The surface this nanobody covered was a largely helical stretch and a neighbouring strand on a PAS domain S-box protein from Alphaproteobacteria, where charged side chains surround a few hydrophobic ones. All the structures and binding effects below were computed, and none was measured.

Target sequence: MDRSEHSLGTSSKFELLVQSVTDYAIYMLDAQGRVASWNPGARRFKGYEHDEIIGEHFSRFYTQEDQTREIPRIALETAERDGRFEAEGWRVRKDGSRFWASVVIDPIRNPTGTVVGFAKVTRDLTERRVAEEE

Starting nanobody: QVQLVESGGGSVQPGESLRLSCQASGRVYSILVMAWYRQAPGKQRELVARIYLDGRTKYGDSAWGRFTISRDNTRNTVYLQMTSLNVEDTAVYYCNGFIRESRSILYARDYWGRGTQVTVSS

In silico complex, binder last:
């Protein structure tokens, strides 16, 4: 049985899956909170192109008030400490507009348990929030 | 639901001290950060002091050196010890908390108290 001719490589399958998801922003941060990957959903929701956002700190997606309160740092510390951070709140697009987001941040650990990055999943809930507020 | 209730406000003379308390009640899983803000008549709300879950603190410029924030996690309470009060400290003091609730969905939300008045006059 020759599996190499009939299957995508494992890396290629995961890349295709993430690149096919447009209803969620799915991307990685490095251990310091800098953007390390950027799927089409992230581009659609936040407005940044891949090449302009890779290496930038994810705090820029937060409102100025939340940045001043250090919420982005609390989010990563909580994810590391508890294995997950979840929140709903306003996030800011490249053009300055705001959207209501559901955010999940999970740490990515190497085999020795050291955090090497974070996986971030964001869903735009603006339509649901507007409908609930009438 | 989580409620924040401030207490300890009142009228004092310049140079005196007050201790404010803010208690979080309801479904509290963890308190990620708690803070005191204040707003004097005709002014914008400003940070007085903030305390994080790990015990780190930050102080607003007007409070540094005179005020101390502390927390008691067993009672879900934050305190503001104010010393050397002056007329410029007259304001409504508000408690704020960024708090994770203890339901099946663990997510953080902001809560605000109704405020407590502090008046410093000679």

Numbering is sequential along each chain, with no antibody scheme applied. Each mutant was built on and compared with the best design so far, which I call the reference.

The first mutation was L to M at position 32 in CDR1, where the leucine rested against the target's I74. The variant showed far poorer predicted binding. No reliable bound arrangement emerged, so there were no new contacts to inspect. Methionine is hydrophobic too, but longer and unbranched, which suggested that shape mattered here.

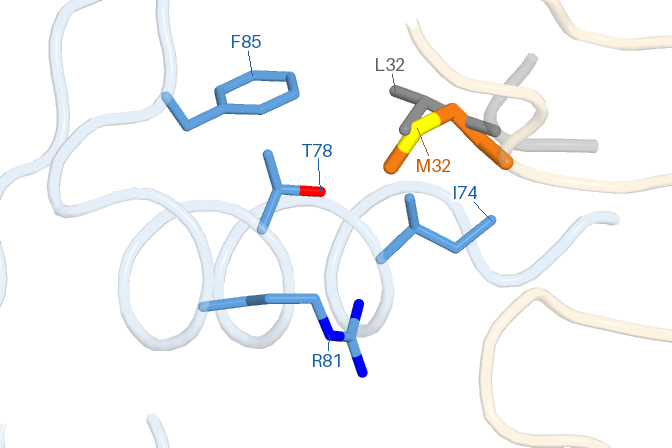
L to M at position 32 near target I74, T78, R81 and F85, with the old side chain gray, the new one orange and target residues blue. Here and below, any dashes link polar atoms that lie close in one sampled model; the text counts only contacts that most of the models share.

Next came N to W at position 96 in CDR3, where the asparagine only grazed the target's R69. The model said this weakened the interface. The tryptophan lay against R69 and the binder's Y37 gained a hydrogen bond to it, but the binder's D110 lost its salt bridge to that arginine. The bulky ring may have disrupted a more valuable charge pair.

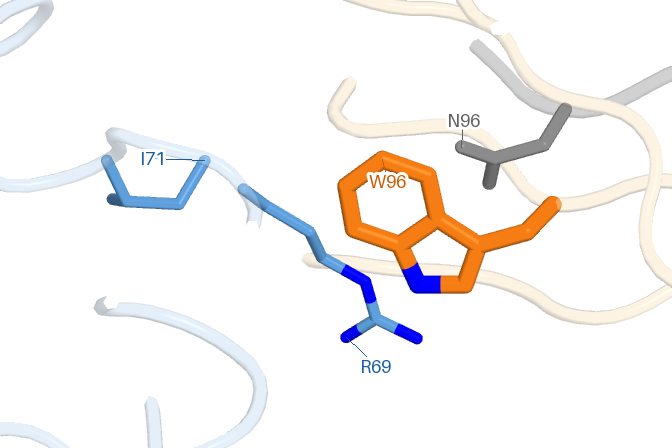
N to W at position 96, with target R69 and I71.

L to V at position 32 shortened the side chain resting on the target's I74. Introduced into the binder, it severely compromised the predicted affinity. Again the complex could not be modelled with confidence. Valine may have been too small to fill the space that leucine occupied.

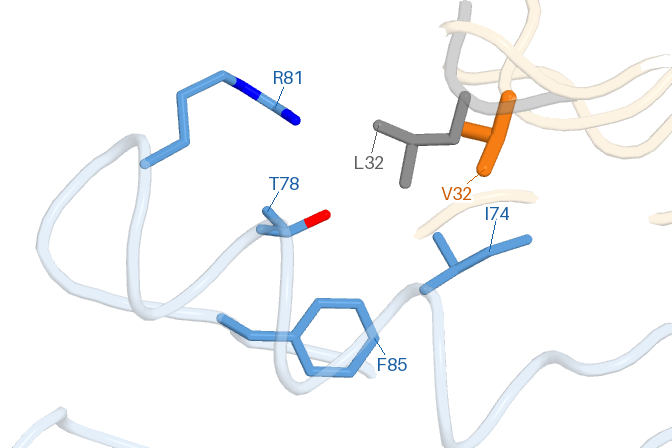
L to V at position 32, with target I74, T78, R81 and F85.

Y to R at position 107 replaced a CDR3 ring that lay over E86 and A87 on the target's strand. This mutant showed better predicted binding and became the reference. The arginine formed salt bridges with the target's E86 and E88 while lying along A87 and E88. A long, positive side chain probably suited this acidic strand well enough to outweigh the nearby target R128.

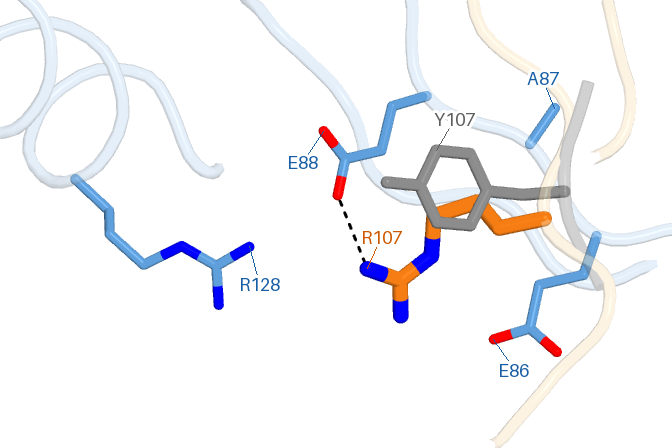
Y to R at position 107, with target E86, A87, E88 and R128.

L to E at position 53 changed a CDR2 leucine that just brushed the target's R81. The model said this strengthened the interface, so it was carried forward along with R107. The glutamate formed a salt bridge with R81, and the likely benefit was giving that charge a partner that leucine could not supply.

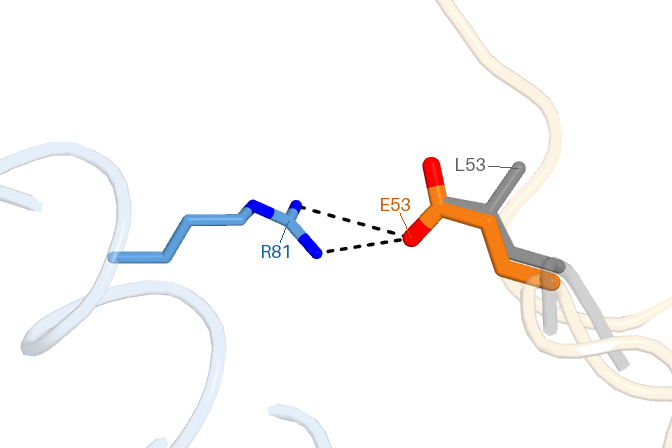
L to E at position 53, with target R81.

The next mutant combined Y to F at position 52, R to A at position 100, S to R at position 104 and L to G at position 106. Y52 had lain against the target's R69, E70 and I74, hydrogen bonding to E70 and the R69 backbone. R100 had paired with the target's D82 while sitting near the like-charged R81. S104 had no lasting contact, and L106 skimmed the target's E86.

Together, these mutations compromised the predicted affinity. F52 kept the packing but lost the hydrogen bonds, A100 made no lasting contact, and R104 and G106 only brushed the target's R84 and E86, respectively. The binder's Y29 and R103 picked up the target's D82, while its A108 lost a backbone hydrogen bond to the strand. The lost polar contacts may have mattered, but no single mutation could be blamed from this mutant.

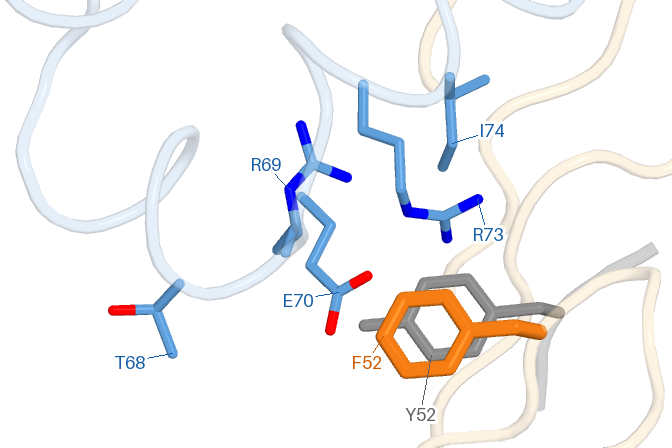
Y to F at position 52, with target T68, R69, E70, R73 and I74.

L to H at position 106 altered only the leucine that skimmed the target's E86. The variant showed essentially unchanged predicted binding, and the reference stayed. Histidine made the same marginal contact, suggesting that this side chain did little directly at the interface.

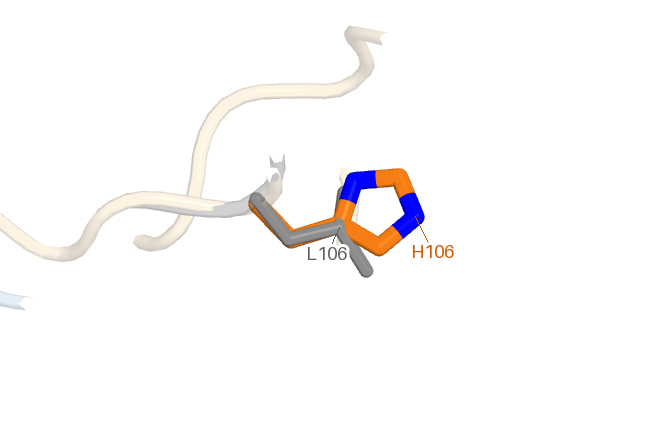
L to H at position 106, with no target residue near enough to draw.

L to G at position 106 then removed that lightly touching side chain altogether. The model said this weakened the interface. Glycine still skimmed the target's E86, and the binder's R107 sat close to the target's R128, a like charge. The contacts offered little explanation, though glycine may have loosened a loop that leucine or histidine kept in shape.

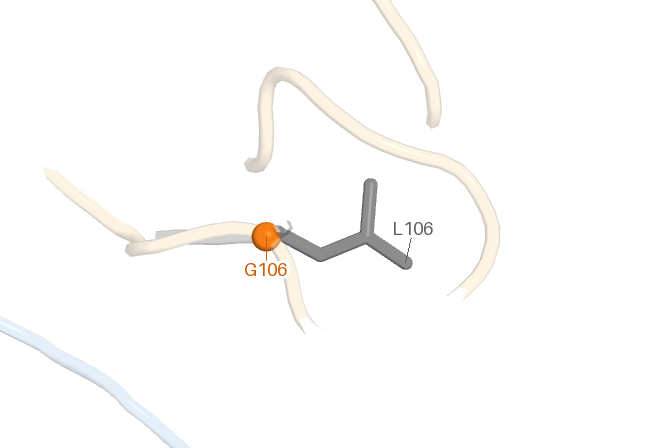
L to G at position 106, with no target residue near enough to draw.

F to Y at position 98 added a hydroxyl to a CDR3 ring nestled against the target's I71 and F85. The predicted affinity was about conserved, and the mutation was not kept. Tyrosine covered the same residues, so the hydroxyl apparently fitted without adding anything useful.

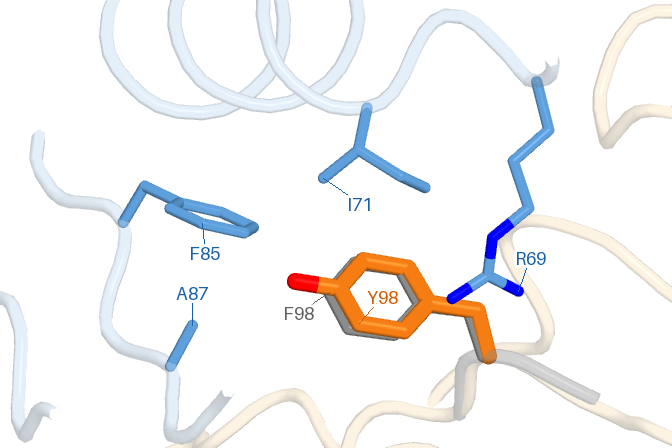
F to Y at position 98, with target R69, I71, F85 and A87.

L to I at position 32 moved the branch point of the side chain facing the target's I74. This variant showed much the same predicted binding, leaving the reference in place. Isoleucine held on to I74, although the binder's Y52 no longer lay against E70 and its E53 lost the salt bridge to R81. Taken with methionine and valine, this suggested a need for a branched side chain of leucine's size.

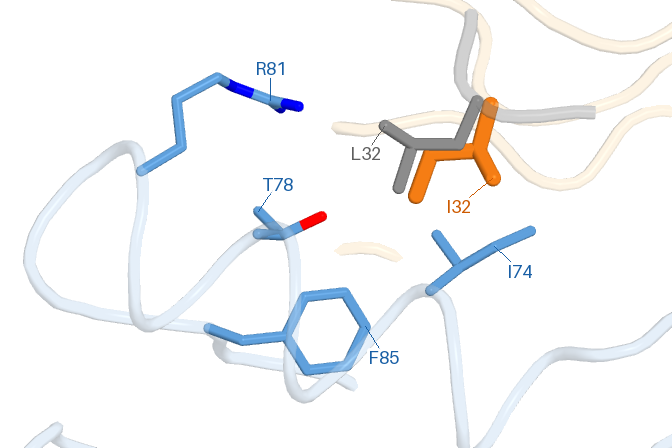
L to I at position 32, with target I74, T78, R81 and F85.

Another mutant combined F to L at position 98, R to L at position 100, S to R at position 104 and L to G at position 106. Beforehand, F98 covered the target's I71 and F85, R100 paired with D82 close to R81, S104 had no stable partner, and L106 grazed E86. The model said the set strengthened the interface, and it became the reference.

L98 made only light contacts, L100 settled against the target's T78, R104 had no stable partner, and G106 formed a backbone hydrogen bond with the target's E86. The binder's R103 now lay against D82 and its R109 paired with E86, while its R107 let go of A87 and E88. Relieving the repulsion with R81 may have helped, but A100 had also removed that charge in a mutant that fared worse. Since G106 alone had been unfavorable, the credit belonged to the combination.

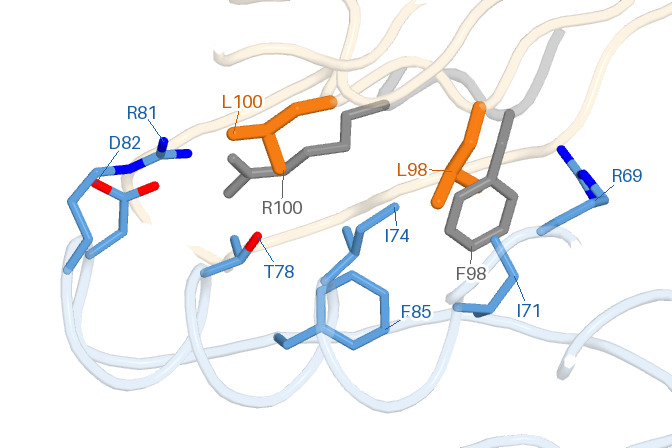
F to L at position 98 and R to L at position 100, with target R69, I71, I74, T78, R81, D82 and F85.

S to T at position 30 added a methyl group to a CDR1 residue that scarcely reached the target's R81. The predicted affinity was roughly conserved, and serine stayed. Threonine was just as peripheral, which probably explained the lack of effect.

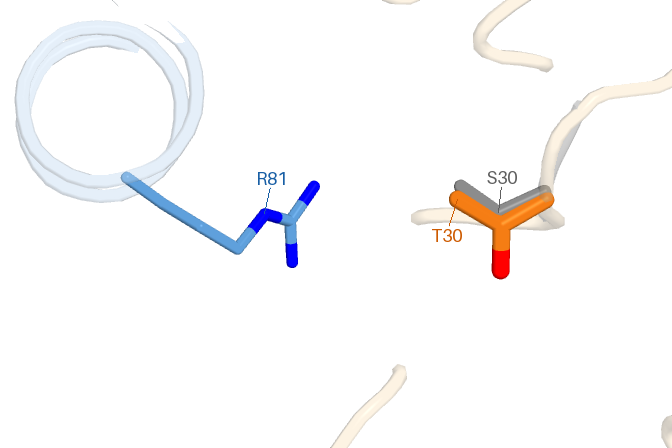
S to T at position 30, with target R81.

L to V at position 32 was tried again on this newer reference, where leucine still leaned on the target's I74. The mutant showed far poorer predicted binding. This time valine was seen against I74, while the binder's R109 lost its salt bridge to E86. Those contacts hardly explained so large a drop, but the repeat supported the idea that valine was too small.

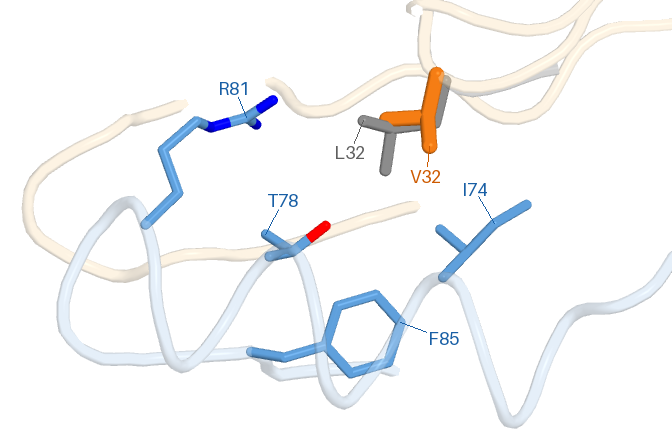
L to V at position 32 in the newer reference, with target I74, T78, R81 and F85.

R to F at position 50 replaced a CDR2 arginine lying against the target's R69. The model said this weakened the interface. The ring contacted both T68 and R69, and the binder's K58 gained a hydrogen bond to the T68 backbone. Farther away, however, the binder's L100 left T78 and its R109 lost E86. The rigid ring may have shifted the binder at CDR3's expense.

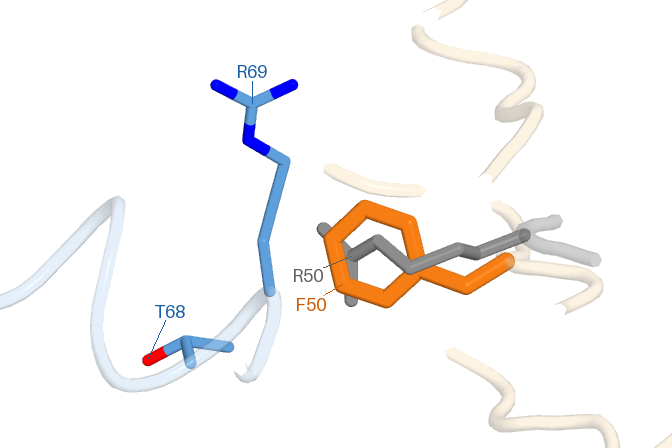
R to F at position 50, with target T68 and R69.

Y to N at position 52 removed the ring that lay across the target's R69, E70 and I74 and hydrogen bonded to the R69 backbone. The predicted affinity was severely compromised. Asparagine only brushed that surface. The binder's R50 gained a hydrogen bond to the T68 backbone, but its K58 lost the salt bridge to E70 and its N96 lost a hydrogen bond to R69. Tyrosine probably both filled this site and steadied the polar contacts around it.

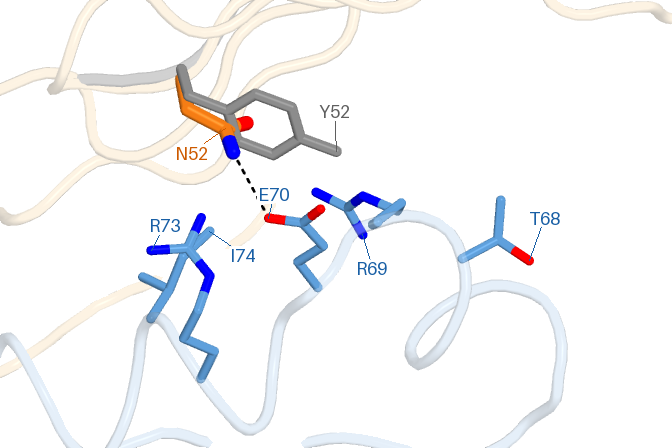
Y to N at position 52, with target T68, R69, E70, R73 and I74.

The best design overall therefore carried E53, L98, L100, R104, G106 and R107. It was predicted to bind far better than the starting nanobody, with a confidently modelled interface.

Final nanobody: QVQLVESGGGSVQPGESLRLSCQASGRVYSILVMAWYRQAPGKQRELVARIYEDGRTKYGDSAWGRFTISRDNTRNTVYLQMTSLNVEDTAVYYCNGLILESRRIGRARDYWGRGTQVTVSS

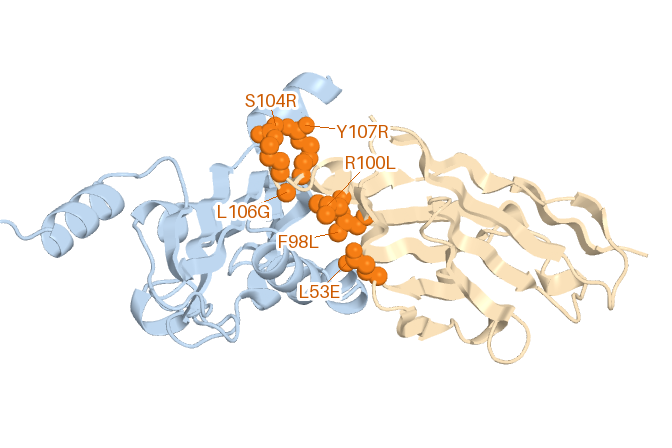
The final complex, with the target pale blue, the binder pale orange and side chains that differ from the start as orange spheres.

For this target, the predictions favored a close hydrophobic fit on the helical stretch, flanked by matching charges. The target's I74 called for leucine or isoleucine at binder position 32, beside V33, and for tyrosine at 52, whose ring also covered R69 and E70. Binder L100 lay on the target's T78, though it was only tested in combination.

Among charges, single mutations supported glutamate at 53 opposite the target's R81 and arginine at 107 by its acidic strand. In the final model, binder R107 and R109 paired with E86, R109 also reached E88, and the backbone at 106 and 108 hydrogen bonded to E86. Binder R103 paired with D82, R56 and K58 with E70, and D110 with R69.

The predictions argued against valine or methionine at 32, asparagine at 52, tryptophan at 96 or phenylalanine at 50 beside the target's R69, and glycine at 106 on its own. Threonine at 30, tyrosine at 98 and histidine at 106 were tolerated but brought no predicted gain.